# Shaping a nanobody interface with Fmp46

The starting design is a nanobody (VHH) that sets all three of its CDR loops against the target, the mitochondrial redox protein Fmp46 from Sordariomycetes.

Target: MFRFNKGLDIVTVFHKASSPASVRVTNLVKQVSANAQAGATLDQASDHSVQTEPGREPFELNITEDPPTTDQVQTILGYVGSGGIAKVIKGARDEKDALKRFKESKENFLRPLTVDWNKGKAIAGDNESEILKILNAKKSD

Starting design: QVQLQESGGGLVQPGGSLRLSCAASGTISSLIVAGWYRQAPGKERELVASISSDGRTKYAESVEGRFTISRDNVKNTLYLQMNSLKPEDTAMYYCRDIVRNSWGQGTQVTVSS

Co-folded model of the target and the binder:
């Protein structure tokens, strides 16, 4: 441990602008990102007048309507585990079926979906509590 | 802003071994989810192996048991150990940052008698 590259975690929101749920998720994740930046700045200042919760480190936020690649889908399916597969790919019963369905139609990939690639965590849908949980490595609910 | 540079390709006899390396460069860089792809002449580029942040790996069926993907997080370098090479492994091999969807320029592997 003599030298290491300090890269920010990368968080992607696979967004659908025509979906109010997706807009709400995107705004929530933007707020999480802004709070993480504010916490990093406050840690460098000795001013204690601003109350902040313990939060996650800053991260790079990528919001995209581009379809994920097949390899990105495969990674996301691994992150959500067997219980989350159907929430990522419409109608999928398992990972193999999910990849087949995605290859048949990219529209089977359900949005919004939030992933922290570095922590290996992903969540489909618009449940704010679940999204906050995967984005804050500490208990913040 | 991430640059990928592959190395370690070359000419090798059937049954031989090569180790490919892919160095990610930049002030802040990470290969969190990354993979090796290959493209033979006249064919489409295909996944050879990938690795995710949780250490989960995936291999093409044609290389499973012969190739091993690994990552050195300190050096921010991706490796592909290729053993028991066959003529059909001849291709240009590319490193990819799967998260950023970025590609290296490739390194040639040629397996011939």
């Amino acid at each position: 441990m003599f030298r290491f590259n300090k890269g920010l975690d990368i968080v992607t929101v696979f967004h659908k602008a025509s979906s109010p749920a997706s807009v709400r998720v995107t705004n929530l994740v933007k707020q999480v990102s802004a709070n993480a930046q504010a916490g990093a700045t406050l840690d460098q200042a000795s001013d204690h007048s601003v109350q902040t919760e313990p939060g996650r480190e800053p991260f790079e936020l990528n919001i995209t309507e581009d379809p994920p690649t097949t390899d990105q889908v495969q990674t996301i399916l691994g992150y959500v585990g067997s219980g989350g597969i159907a929430k990522v790919i419409k109608g999928a019963r398992d990972e193999k079926d999910a990849l087949k369905r995605f290859k048949e139609s990219k529209e089977n990939f359900l949005r919004p979906l939030t992933v922290d690639w570095n922590k290996g965590k992903a969540i489909a849908g618009d449940n704010e509590s679940e999204i906050l949980k995967i984005l804050n490595a500490k208990k913040s609910d | 802003q991430v640059q990928l540079q592959e190395s370690g390709g070359g000419l090798v006899q059937p049954g031989g071994s090569l180790r490919l390396s892919c160095a990610a460069s930049g002030t802040i860089s990470s290969l969190i989810v990354a993979g090796w792809y290959r493209q033979a002449p006249g064919k489409e580029r295909e996944l050879v192996a990938s690795i995710s942040s949780d250490g989960r790996t995936k291999y093409a069926e044609s290389v499973e048991g012969r190739f091993t993907i690994s990552r050195d997080n300190v050096k921010n370098t991706l490796y592909l150990q290729m053993n028991s090479l066959k003529p059909e492994d001849t291709a240009m091999y590319y490193c990819r940052d799967i998260v950023r969807n970025s590609w290296g320029q490739g390194t040639q592997v040629t397996v011939s008698s």

Residues are numbered sequentially along each chain, without an antibody scheme. Every structure and binding outcome here comes from computation, not experiment.

In CDR3, Arg96 and Arg100 form salt bridges with target Asp71 and Glu60, respectively, while the backbones of Ile98 and Val99 hydrogen-bond to target Gln72. Framework Tyr37 also bonds to target Asp71. CDR1 rests on target Thr75, Trp117 and Asn118, and CDR2 reaches the same loop and target Gln74 and Tyr79. Each design is compared with the template, the best design so far.

## CDR2 and CDR3 side chains

Design 1 combines p.Arg56Tyr in CDR2, where the arginine has no lasting contact, with p.Arg100Phe, which replaces the partner of target Glu60. It scores far below the template. Tyr56 stays free, Phe100 lies against target Ile10, and CDR1 contacts rearrange. Trading a charge pair for an aromatic contact may contribute, but neither substitution is tested alone.

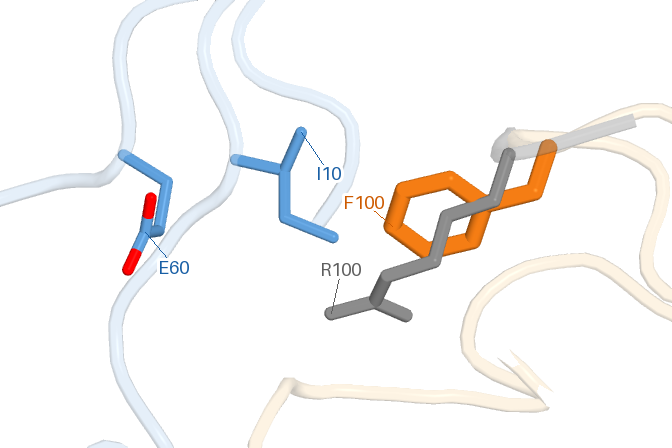
The p.Arg100Phe site, with the old side chain gray, the new one orange, and target Ile10 and Glu60 blue. In every panel, a dashed line is a polar contact in that particular model; the text counts only contacts that most of the models share.

Design 2 makes p.Asp54Trp and p.Lys58Gln in CDR2. Asp54 has no steady partner, and Lys58 leans on target Gln74. The result is predicted to bind much more weakly. Trp54 reaches target Lys119 and Gly120, but the binder shifts and its Ser53 loses two hydrogen bonds, suggesting that the large ring displaces the loop.

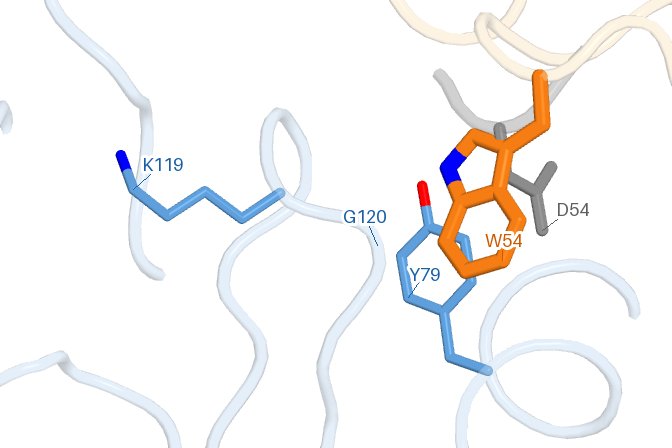
Substitution p.Asp54Trp beside target Tyr79, Lys119 and Gly120.

Design 3 pairs p.Val33Thr in CDR1 with p.Ser52Trp in CDR2, replacing residues that respectively rest on target Thr75 and graze target Tyr79. It scores far below the template. Thr33 hydrogen-bonds to target Tyr79, and Trp52 covers target Gln74, Thr75 and Gly78. These added contacts do not explain the loss.

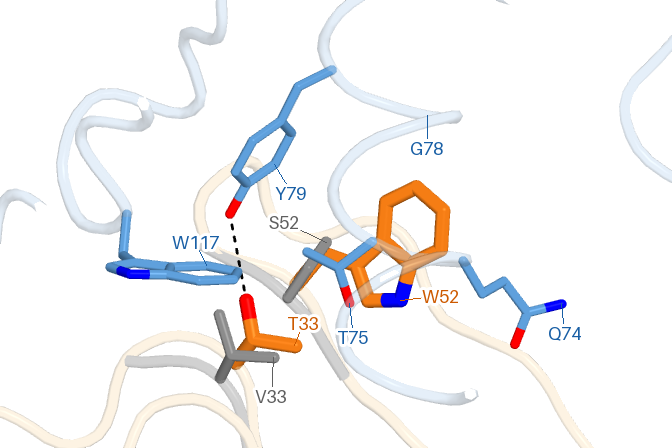
Substitutions p.Val33Thr and p.Ser52Trp near target Gln74, Thr75, Gly78 and Tyr79.

Design 4 carries p.Thr27Ser, p.Lys58Asn and p.Ile98Ser. Thr27 in CDR1 is free, Lys58 meets target Gln74, and Ile98 covers target Asp71 and Gln72. The set is predicted to diminish binding greatly. Ser98 hydrogen-bonds to target Asp71, but binder Val99 loses its backbone bond to target Gln72. The isoleucine's bulk may help seat CDR3.

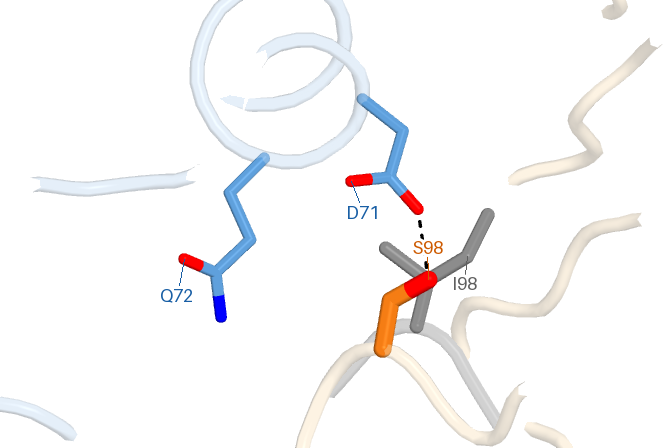
Substitution p.Ile98Ser with target Asp71 and Gln72.

## The CDR2 tip and the target's Trp117 to Gly120 segment

Design 5 introduces p.Ile28Thr and p.Ser53Ile. Ile28 in CDR1 brushes target Gly7 and Leu8, while Ser53 hydrogen-bonds to target Tyr79 and the backbones of target Trp117 and Asn118. It scores below the template. Thr28 has no steady partner, and Ile53 only grazes target Asn118, perhaps because a larger side chain cannot settle here.

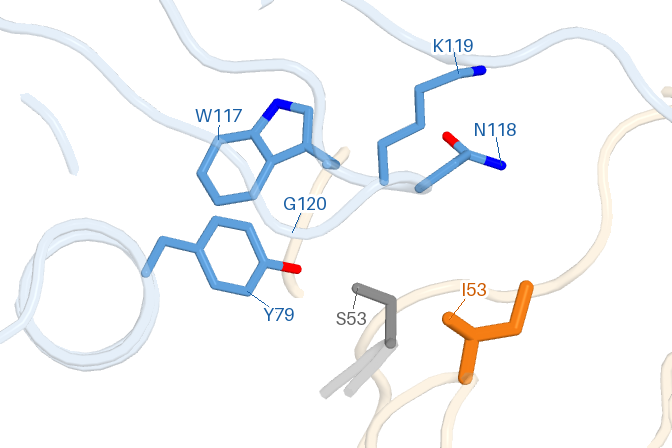
Substitution p.Ser53Ile among target Tyr79, Trp117 and Asn118.

Design 6 applies p.Asp54His and p.Arg56Asn to two residues without lasting contacts. It is predicted to bind more weakly. His54 bonds to the backbones of target Lys119 and Gly120, but binder Ser53 loses contacts with target Trp117 and Asn118. As with tryptophan, a ring at 54 seems to gain contacts at its neighbor's expense.

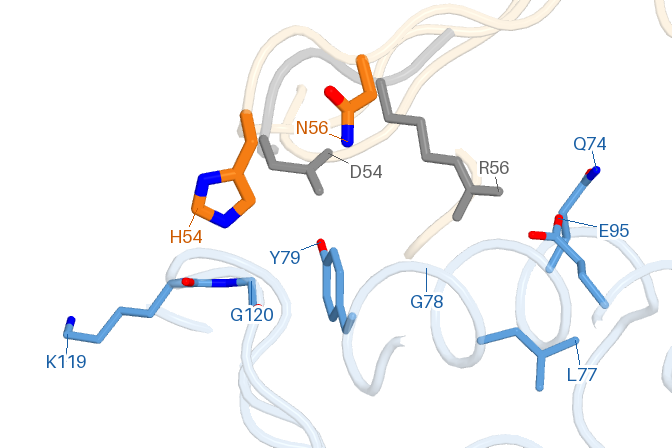
Substitutions p.Asp54His and p.Arg56Asn near target Gly78, Glu95, Lys119 and Gly120.

Design 7 joins p.Asp54Ile, at the same unengaged aspartate, to p.Arg100His, at the salt bridge with target Glu60. It scores above the template and replaces it. Ile54 nestles against target Tyr79 and Gly120, and binder Arg56 settles on target Gly78. His100 only skims target Ile10 and Glu60, so the new nonpolar packing in CDR2 is the likelier source of the gain.

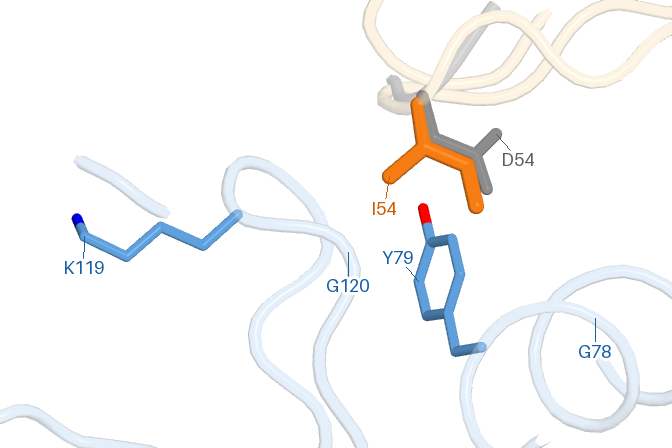
Substitution p.Asp54Ile with target Gly78, Tyr79 and Gly120.

Design 8 makes p.Ile54Leu and p.Arg56Lys. In the new template, Ile54 contacts target Tyr79 and Gly120, and Arg56 touches target Gly78 and pairs with target Glu95. The pair is predicted to diminish binding. Leu54 merely brushes target Asn118 and Lys119, and Lys56 loses both partners. Side-chain shape appears to matter even when hydrophobicity and charge are conserved.

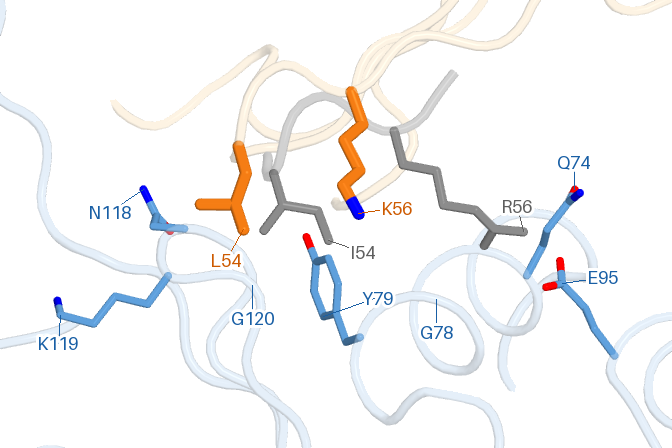
Substitutions p.Ile54Leu and p.Arg56Lys near target Gly78, Tyr79, Glu95 and Gly120.

## Around target Gln72 and Tyr79

Design 9 combines p.Ile32Asn and p.Val99Phe. Ile32 in CDR1 rests on target Asn118, and Val99 fits against target Ile10 and Trp117. It scores far below the template. The binder cannot be placed reliably, so its new contacts are unknown, although phenylalanine may be too large for the valine's site.

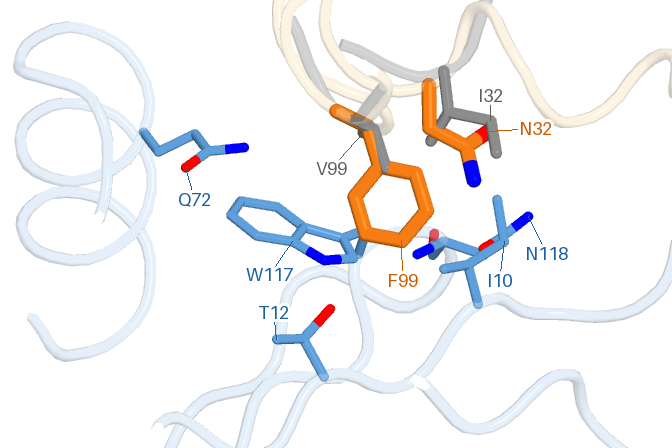
Substitutions p.Val99Phe and p.Ile32Asn laid onto the earlier design's pose, with target Ile10, Trp117 and Asn118.

Design 10 adds two carboxylates through p.Ser52Asp and p.Asn101Asp. Ser52 lightly touches target Thr75 and Tyr79, and Asn101 in CDR3 grazes target Thr69. It is predicted to bind more tightly and becomes the template. Asp101 stays peripheral, while Asp52 lies against target Tyr79 and the backbone of binder Ser53 gains a bond to that tyrosine. This may outweigh the losses, which include Ile54 packing on target Tyr79 and the bridge from Arg56 to target Glu95.

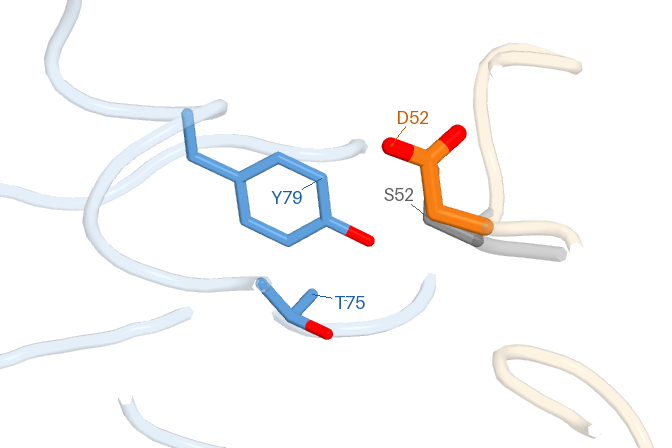
Substitution p.Ser52Asp beside target Thr75 and Tyr79.

Design 11 carries p.Ser53Leu, p.Lys58Phe and p.Asp101Tyr. Ser53 now bonds to target Tyr79, Trp117 and Gly120, Lys58 meets target Gln74, and Asp101 skims target Thr69. It scores far below the template. Tyr101 bonds to target Gln72, but binder Val99 loses its own bond there, and Leu53 keeps only packing on target Asn118. Bulk at 53 is again a plausible cause.

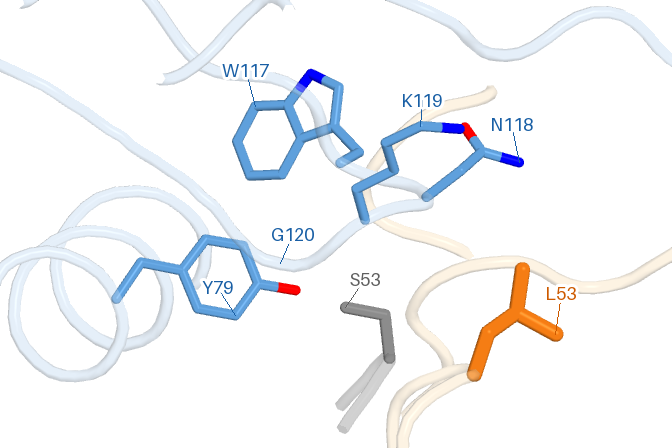
Substitution p.Ser53Leu among target Tyr79, Trp117, Asn118 and Gly120.

Design 12 introduces p.Asp52Ile, p.Arg56His and p.Lys58Arg, replacing residues that touch target Tyr79, Gly78 and Gln74, respectively. It is predicted to bind much more weakly. Arg58 pairs with target Glu95 and the Ile52 backbone bonds to target Tyr79, but His56 disengages and binder Ser53 loses both bonds to that tyrosine. The new salt bridge apparently cannot offset the disturbed CDR2 network.

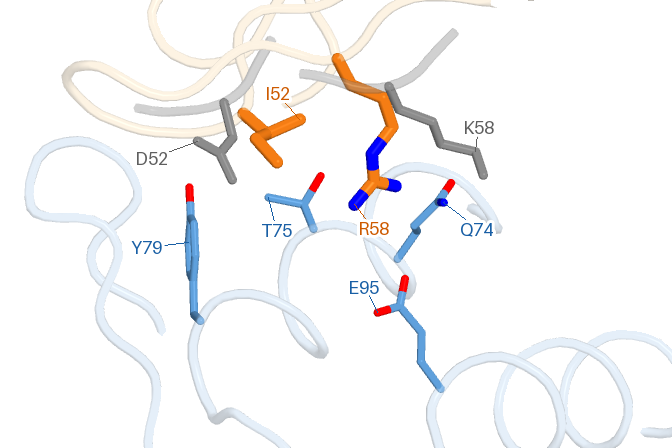
Substitutions p.Asp52Ile and p.Lys58Arg with target Gln74, Thr75, Tyr79 and Glu95.

Design 13 pairs p.Val99Tyr, at the contact with target Ile10 and Trp117, with p.Asp101His, at the edge of target Thr69. The combination is predicted to diminish binding sharply. Again no dependable pose emerges. Both aromatic replacements of Val99 share this result, which suggests limited room, though each comes with another substitution.

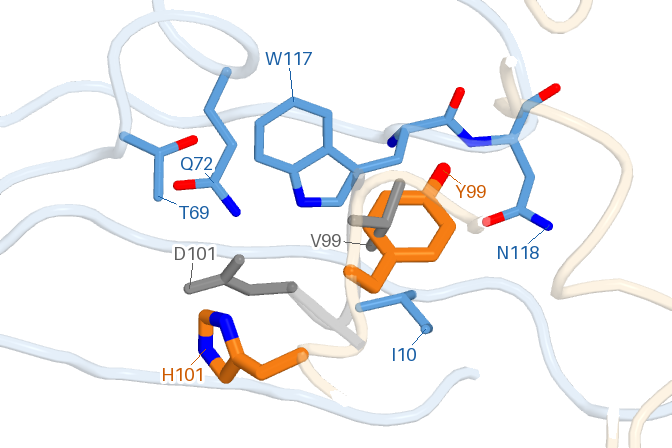
Substitutions p.Val99Tyr and p.Asp101His near target Ile10, Thr69, Gln72 and Trp117.

## CDR1 and the CDR2 turn

Design 14 makes p.Ser29Thr, p.Asp52Gly and p.Ser53Phe. Ser29 in CDR1 touches target Gly7 and Ile10 and bonds to target Asn118, while Asp52 and Ser53 hold target Tyr79. It scores far below the template. Thr29 and Gly52 make no lasting contacts, and Phe53 retains only packing on target Asn118. Releasing the tyrosine probably contributes.

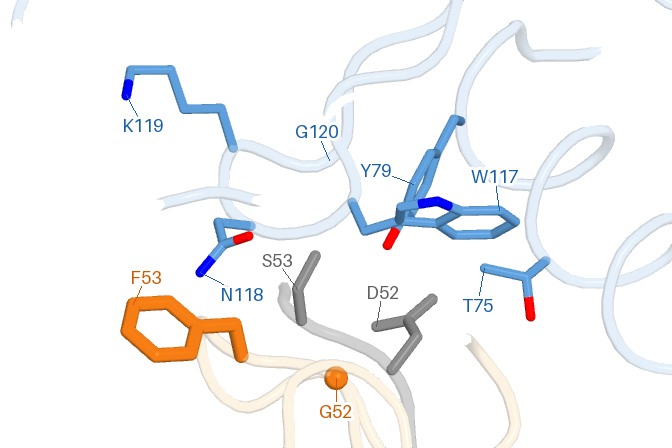
Substitutions p.Ser53Phe and p.Asp52Gly with target Thr75, Tyr79 and Asn118.

Design 15 combines p.Ile28Asn, p.Ser53Gly and p.His100Arg. Ile28 grazes target Gly7 and Glu60, Ser53 bonds to target Tyr79, Trp117 and Gly120, and His100 brushes target Ile10. The set is predicted to boost binding and is kept. Asn28 hydrogen-bonds to the target's Leu8 backbone and Glu60, and Arg100 restores the salt bridge to that glutamate. Gly53 retains only the backbone bond to target Tyr79, suggesting that small size matters more here than the serine hydroxyl. The three contributions cannot be separated.

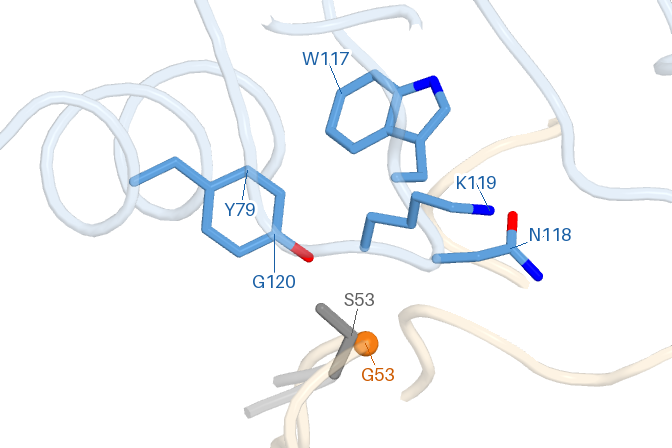
Substitution p.Ser53Gly among target Tyr79, Trp117, Asn118 and Gly120.

## The whole interface

Design 15 is the best overall, scoring far above the start with a confidently modelled interface. It carries p.Ile28Asn, p.Ser52Asp, p.Ser53Gly, p.Asp54Ile and p.Asn101Asp, with position 100 back at arginine.

Final design: QVQLQESGGGLVQPGGSLRLSCAASGTNSSLIVAGWYRQAPGKERELVASIDGIGRTKYAESVEGRFTISRDNVKNTLYLQMNSLKPEDTAMYYCRDIVRDSWGQGTQVTVSS

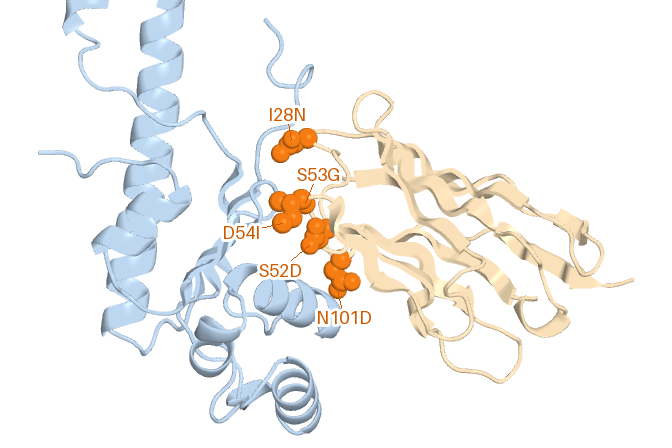
The final complex, with the target pale blue, the binder pale orange and side chains that differ from the start as orange spheres.

The predictions favor a binder with aliphatic residues at 32, 33, 98 and 99, covering target Ile10, Trp117 and the helix from Asp71 to Thr75. Polar partners surround this core: Tyr37 and Arg96 for target Asp71, Asn28 and Arg100 for target Glu60, and Lys58 for target Glu95. Near target Tyr79, they favor aspartate at 52, glycine or serine at 53, and arginine at 56. Isoleucine fares best at 54, although it has no steady contact in the final model.

The substitutions to avoid, judged only in combinations, are bulky residues at 53, rings at 54 or 99, and replacements of Arg56 or Lys58. Above all, the predictions favor preserving the binder's backbone hydrogen bonds to target Gln72 and Tyr79 over adding contacts that disturb them.